Antibody Fv variants against YhbY

The target was the ribosome assembly RNA-binding protein YhbY from a Porticoccaceae bacterium: MCTNNISKKYLRSLGHKLKPIVFISKNGLSENIKTEIVDAIERHELIKIKIASNCRVEKSRLSKQICEENNAKLIQEIGSIILIFRSSHNPNPKLSNLLRMRDKT

The starting Fv, with heavy (HC) and light (LC) chains each numbered sequentially: VH: EVQLVESGGGLVQPGGSLRLSCAASEITLSDYRMRWVRQAPGKGLEWVSDIFGGGYTLYADSVKGRFSISRDNSKNTMYLQMSDLRAEDTAVYYCARTVFKRGYAMDVWGQGTTVTVSS VL: DIQMTQSPASLSASVGDRVTISCQASQDIGGELNWYQHKPGRAPKLLIFDADKLHTGVPSRFSGSGSGTHFTLTISSLQPEDIATYYCLQDSIGSVTFGGGTKVEIK

The two are predicted to dock like this:
């Protein structure tokens, strides 16, 4: 099955059940947090990131930067949380939120 | 070698306060999600609190509102400020580093510091 | 909250025996489960992460398996130094829960 056919609507429905796994402070993206995002999206493919910013413009800038740097799609944005997606090269079926949740609707 | 050293444990009366410290060597604490875990006498391990590299914090329901986790990056030291202490808070308190690449597994632990809450 | 149920609470086995410890989650956690060894008077030690991956320096007689809600830790040939209490842990952000522990003793 081609991963390019996965709809944003379906990904949002999976994402509803997820909690944030990466947390970004008002101080932005450190190199360690950038590494965490790279590792998280590769491990889980579909992740939520919480951006603790007081400013909507800064949150939007960080969201755009994260997606661009990771070649990820922005699936949803709710308050301080973004849902992003990228297919991994070697998804682990026990860890991928796409694979482990696909048949449990 | 990476080491975590807890301190600040002791005897305190119910309703009292203590501040635990966790000093790190050979790692920068702000790079990691750091954790407090405790074990009451005769009981299992219990998660207490986390602080993320970016400063986001989490607490177990049993300590929420009474405990405050913090970090001083200039001292490379994590703290647990404990207030309104109760008998059930009597435990050995461990600090631990979690490693994101291993699912936030705790790969480095301190030796623990003992807190006793006794009237 | 996710509840973790470990069984048995304690066991006794002979040196060389195969030992299996179970951990059950109240809801699906995929493979997001770790195992720890804890000896009295010492800090806990990481054994297994991501359900089935052996941590560096841990003897190969330890293994983990499972996904979803049911997980096992196996010691293929129990050694005297394996006397300890073993804990599973799940970490769904906002809810970090240990199992109740399994105390392993030598007969």
């Amino acid at each position: 099955m081609c991963t390019n056919n996965i709809s944003k609507k379906y990904l949002r429905s999976l994402g509803h059940k997820l909690k944030p796994i990466v947390f970004i402070s008002k101080n932005g993206l450190s190199e360690n947090i950038k590494t965490e995002i790279v590792d998280a999206i590769e491990r889980h493919e579909l992740i939520k990131i919480k951006i603790a910013s007081n400013c909507r413009v800064e949150k939007s800038r960080l969201s755009k930067q994260i997606c661009e740097e990771n070649n990820a799609k922005l699936i949803q944005e709710i308050g301080s949380i973004i849902l992003i997606f990228r297919s991994s090269h070697n998804p682990n079926p026990k860890l991928s939120n796409l694979l482990r949740m696909r048949d449990k609707t | 070698e990476v080491q975590l050293v807890e301190s600040g444990g002791g005897l305190v009366q119910p309703g009292g306060s203590l501040r635990l410290s966790c000093a790190a060597s050979e790692i920068t604490l702000s790079d990691y999600r750091m954790r407090w875990v405790r074990q009451a006498p005769g009981k299992g391990l219990e998660w207490v609190s986390d602080i993320f590299g970016g400063g986001y914090t989490l607490y177990a329901d049993s300590v929420k509102g009474r405990f405050s986790i913090s970090r001083d990056n200039s001292k490379n030291t994590m703290y647990l400020q404990m207030s309104d202490l109760r008998a059930e808070d009597t435990a050995v308190y461990y600090c631990a580093r979690t490693v994101f690449k291993r699912g936030y597994a705790m790969d480095v632990w301190g030796q623990g510091t003992t807190v006793t809450v006794s009237s | 909250d996710i509840q973790m149920t470990q069984s048995p609470a304690s066991l006794s086995a002979s040196v060389g025996d195969r030992v299996t410890i179970s951990c059950q989650a109240s809801q699906d956690i995929g493979g997001e489960l770790n195992w720890y060894q804890h000896k009295p008077g010492r800090a806990p030690k990481l054994l297994i992460f991501d359900a089935d991956k052996l941590h560096t320096g841990v003897p190969s007689r330890f293994s983990g398996s499972g996904s979803g809600t049911h997980f096992t830790l196996t010691i293929s040939s129990l050694q005297p130094e394996d006397i300890a209490t073993y804990y599973c842990l799940q970490d769904s952000i906002g809810s970090v829960t240990f199992g109740g522990g399994t105390k392993v003793e030598i007969k």

Every structure and outcome here was a model's prediction, not a measurement.

1. HC F100→Y + HC R102→G + LC E32→I + LC D52→N. HC F100 had packed against target I21, E36, D39 and A40, and LC D52 had formed a salt bridge with target K94. LC E32 only grazed the target, and HC R102 had no stable contact. Computed against the starting design, the outcome was strongly negative for binding. No reliable pose emerged, and no single mutation could be blamed.

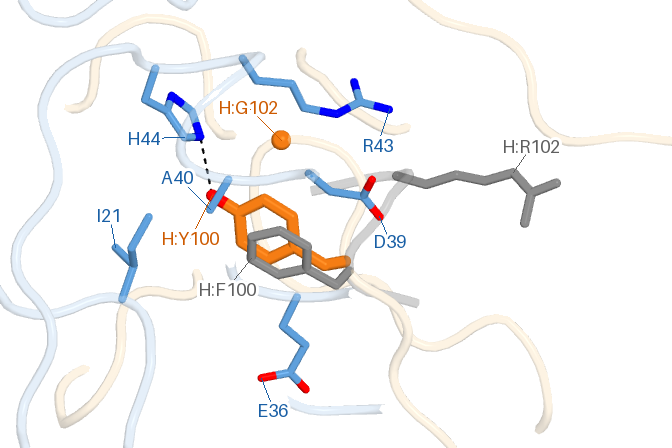
HC F100→Y + HC R102→G near target I21, E36, D39 and A40, with old side chains gray, new ones orange and target residues blue. Here and below, any dashes link polar atoms that lie close in one sampled model; some don't hold up in repeat predictions, and the text doesn't count them.

2. LC S95→E. This CDR-L3 serine had just brushed target K19. The mutation was predicted to make binding stronger, and the variant became the current lead. The glutamate made no stable contact itself, but HC Y56 gained a hydrogen bond to target K50, LC D91 gained a backbone hydrogen bond to target K19, and LC E32 packed against target H44. The benefit may have been indirect.

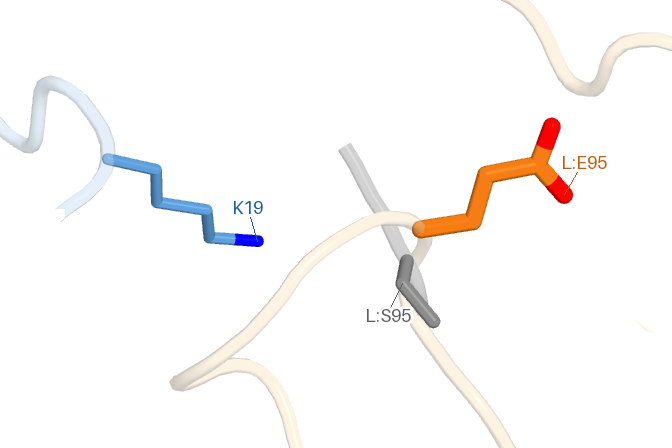
LC S95→E beside target K19.

3. HC G54→L + HC Y56→W + LC D50→Y + LC G94→F. The glycines had made backbone hydrogen bonds to target S25 and K19, respectively. HC Y56 had contacted target F23 and K50, while LC D50 paired with target R43 and leaned on target L95. Given these mutations, the model expected greatly diminished binding. It found no convincing pose, perhaps because four bulkier side chains crowded the interface while a salt bridge was removed.

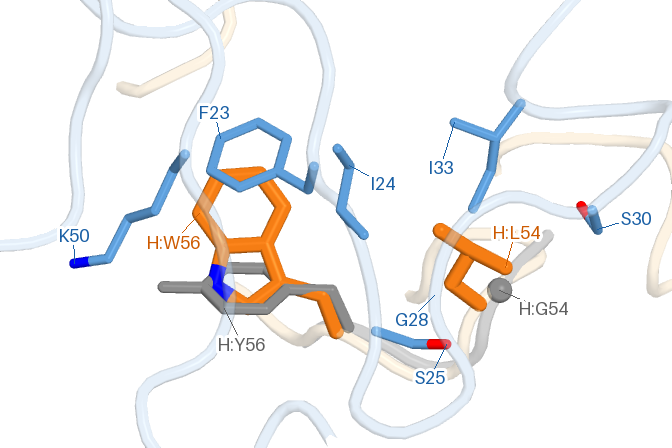
HC Y56→W + HC G54→L, overlaid on the lead's pose near target F23, S25 and K50.

4. LC G30→D. This CDR-L1 glycine had lightly touched target K94 and R100. In this variant, predicted recognition of the target was much poorer, with no dependable pose. An acid looked well suited to those basic neighbors, so charge did not explain the result. The loop may have needed glycine's small size or unusual backbone angles.

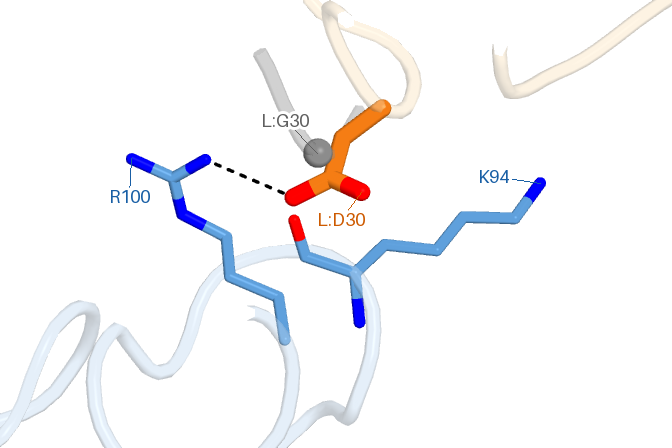
LC G30→D beside target K94 and R100.

5. HC F52→G + LC D28→N. HC F52 had rested against target F23, and LC D28 had formed salt bridges with target R100 and K104. The short version: likely much worse binding. The model could not place the Fv confidently. Losing either the aromatic contact or the charge could have been responsible.

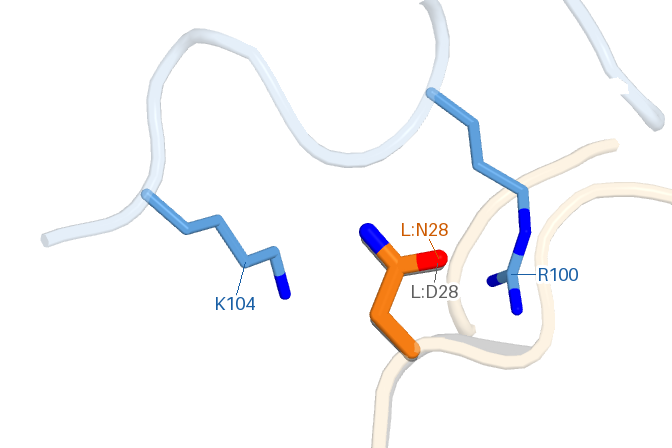
LC D28→N, overlaid on the lead's pose beside target R100 and K104.

6. HC F100→Y, alone. The CDR-H3 phenylalanine had lain against target I21, E36, D39 and A40. Computed against the current lead, the outcome was negative for binding. Tyrosine packed against target D39, A40 and R43 but no longer I21 or E36, and LC D28 lost its salt bridge to target R100. The added hydroxyl probably fitted poorly against the nonpolar part of this site, displacing the ring.

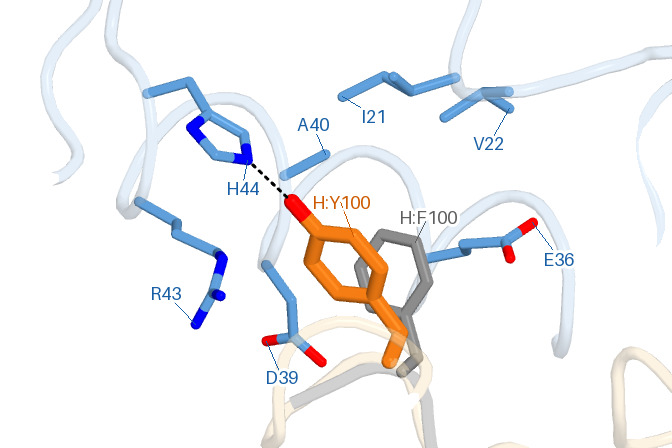
HC F100→Y among target I21, E36, D39, A40 and R43.

7. HC L58→D + HC T98→G + HC F100→M + LC I93→S. HC F100 had held the same patch, HC L58 had grazed target F23, LC I93 had grazed target K19, and HC T98 had no stable contact. The set was predicted to make binding stronger, and all four were carried forward. Methionine packed against target I21, D39, A40 and R43, adding a backbone hydrogen bond to R43, while the other three made little or no contact. HC Y56 let go of target K50, and LC E32 of target H44. A flexible hydrophobic chain plausibly suited the site, though its contribution was not isolated.

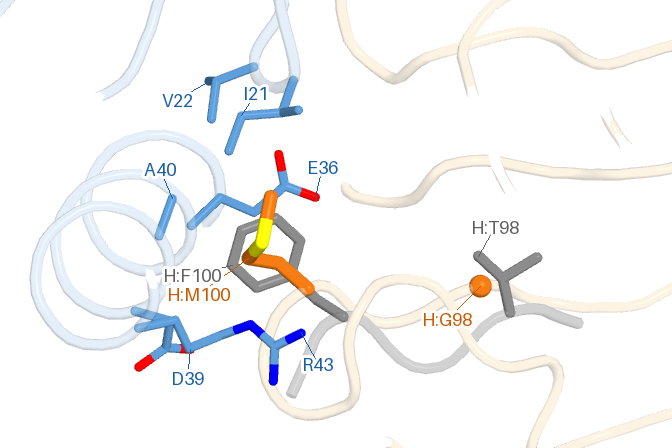
HC F100→M + HC T98→G near target I21, D39, A40 and R43.

8. HC R33→K + HC R102→L. HC R33 had no stable target contact, and HC R102 had only skimmed target R43. Given this pair, the model expected improved binding, and the variant became the current lead. The lysine grazed target E36 and the leucine grazed target R43, while HC Y104 gained packing and a hydrogen bond with target E36. Removing a positive charge beside target R43 may have eased repulsion, or the lysine may have made room for HC Y104.

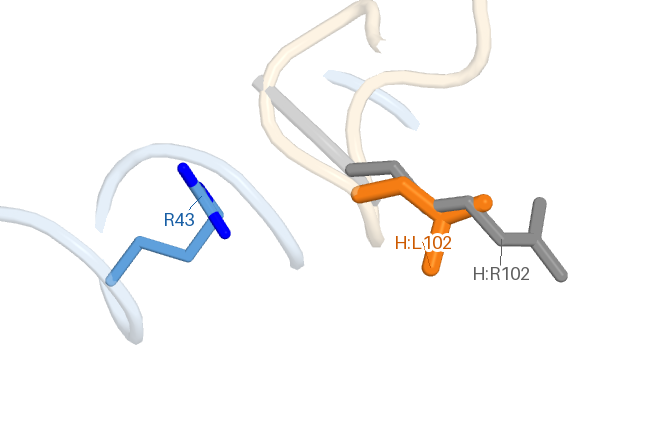
HC R102→L beside target R43.

9. HC D31→E + HC L102→P + HC Y104→D + LC S93→P. HC D31 had packed against target N32, and HC Y104 had hydrogen-bonded to target E36 and the backbone of I21. The other two were marginal contacts. In this variant, predicted recognition was far poorer, and no credible pose was found. Replacing the tyrosine with an acid near target E36 was one suspect, as was constraining both CDR3 loops with proline.

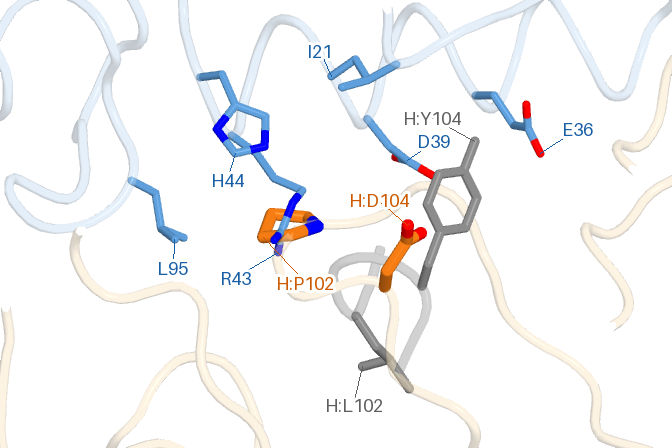
HC Y104→D + HC L102→P, overlaid on the lead's pose near target I21, E36 and R43.

10. LC E32→V. In the current lead, this glutamate had formed a salt bridge with target R100. The short version: likely no change in binding, so the mutation was not kept. Valine only brushed target R43, H44 and L95, and HC Y104 stopped packing against target E36. The salt bridge apparently added little, perhaps because it barely repaid the cost of stripping water from the charges.

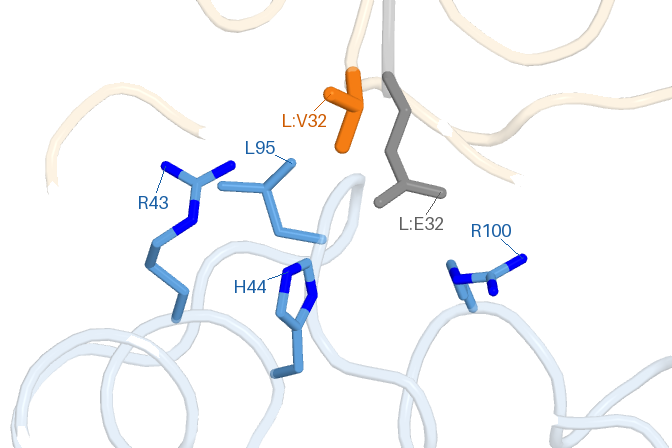
LC E32→V near target R43, H44, L95 and R100.

11. LC D52→T. This CDR-L2 aspartate had paired with target K94. Computed against the current lead, the outcome was negative for binding. Threonine hardly reached the lysine, and no other contact changed. Unlike the salt bridge at LC 32, this one seemed to matter, and a neutral hydroxyl could not replace it.

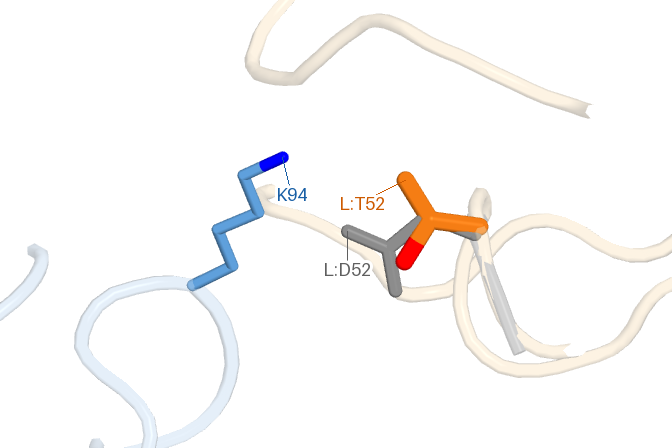
LC D52→T beside target K94.

12. HC F52→K + HC M100→Y + LC E32→I + LC S93→L. HC F52 had packed against target F23, and HC M100 against target I21, E36, D39 and A40. LC E32 had paired with target R100, and LC S93 had grazed target K19. The combination was predicted to make binding much weaker. No trustworthy pose remained. Lysine was probably a poor partner for target F23, and tyrosine at HC 100 had already fared badly alone.

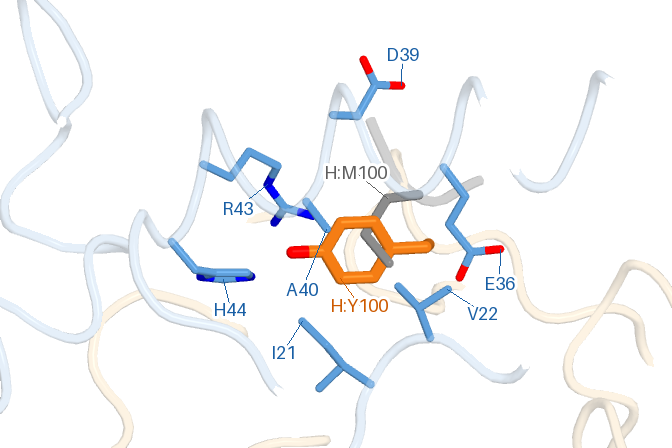
HC M100→Y among target I21, E36, D39 and A40.

13. HC G53→R + HC K101→R. HC G53 had lightly touched target N32, while HC K101 had a salt bridge and packing with target D39, plus a backbone hydrogen bond to target R43. Given these mutations, the model expected diminished binding. HC R53 formed a salt bridge with target E36 and a hydrogen bond to the target N32 backbone, but HC R101 kept only the backbone bond. HC D31 replaced HC S30 in bonding to target N32, and LC S93 bonded to the target P20 backbone. The gains may not have offset losing target D39, or arginine may have strained CDR-H2.

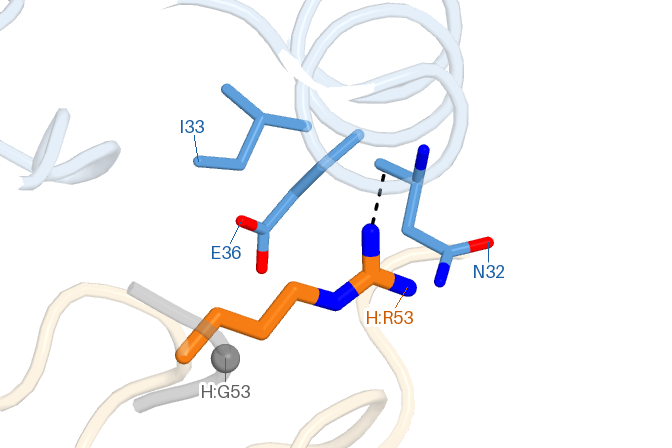
HC G53→R beside target N32, I33 and E36.

14. LC I29→A. The isoleucine had made only glancing contact with target R100. In this variant, predicted recognition was intact but no better, and the lead stayed. Alanine made no stable contact. LC S93 gained a hydrogen bond to the target P20 backbone, while HC M100 and K101 lost theirs to target R43, as did HC Y104 to target I21. These shifts did not explain the flat result.

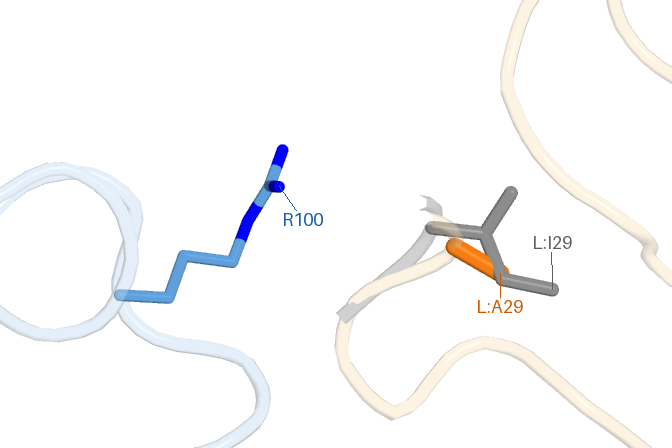
LC I29→A beside target R100.

15. HC Y56→N + HC M100→Y. HC Y56 had packed against target F23, and HC M100 against target I21, E36, D39 and A40. The short version: likely much worse binding. Asparagine still touched target F23, though with a smaller side chain. Tyrosine hydrogen-bonded to the target A40 backbone but again left target I21. HC S30 and K101 lost backbone hydrogen bonds, and HC Y104 lost its packing with target E36. Both mutations may have contributed.

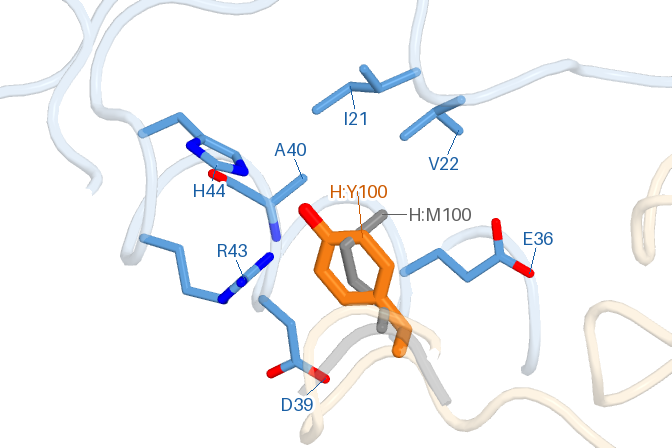
HC M100→Y near target I21, E36, D39, A40 and R43.

The best design overall was variant 8, predicted to bind far better than the start and with a confidently modelled interface. It carried HC R33→K + HC L58→D + HC T98→G + HC F100→M + HC R102→L + LC I93→S + LC S95→E: VH: EVQLVESGGGLVQPGGSLRLSCAASEITLSDYKMRWVRQAPGKGLEWVSDIFGGGYTDYADSVKGRFSISRDNSKNTMYLQMSDLRAEDTAVYYCARGVMKLGYAMDVWGQGTTVTVSS VL: DIQMTQSPASLSASVGDRVTISCQASQDIGGELNWYQHKPGRAPKLLIFDADKLHTGVPSRFSGSGSGTHFTLTISSLQPEDIATYYCLQDSSGEVTFGGGTKVEIK

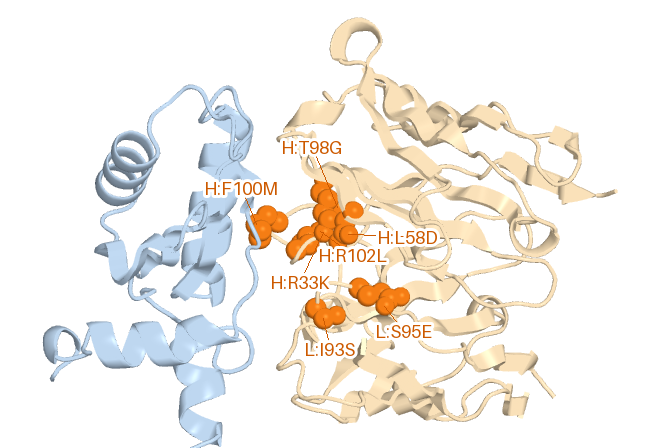
The whole final complex, with the target pale blue, the Fv pale orange and side chains differing from the start as orange spheres.

For this target, the predictions favored a hydrophobic side chain at HC 100 that reached target I21 and A40: methionine or phenylalanine rather than tyrosine. Around it, the best design used HC K101 against target D39, HC Y104 against target I21 and E36, and aromatics at HC 52 and 56 against target F23, although none of those was tested alone.

On the light chain, the predictions favored acids facing the target's basic residues. The evidence was clearest for LC D52 with target K94, and less direct for LC D28 with target K104 and LC D50 with target R43. Glutamate at LC 95 helped without a stable contact, while LC 29 and 32 tolerated small nonpolar replacements.

The changes to avoid were tyrosine at HC 100, aspartate in place of LC G30, and loss of the acid at LC 52. More broadly, every variant that gave an interface glycine a side chain was predicted to bind worse.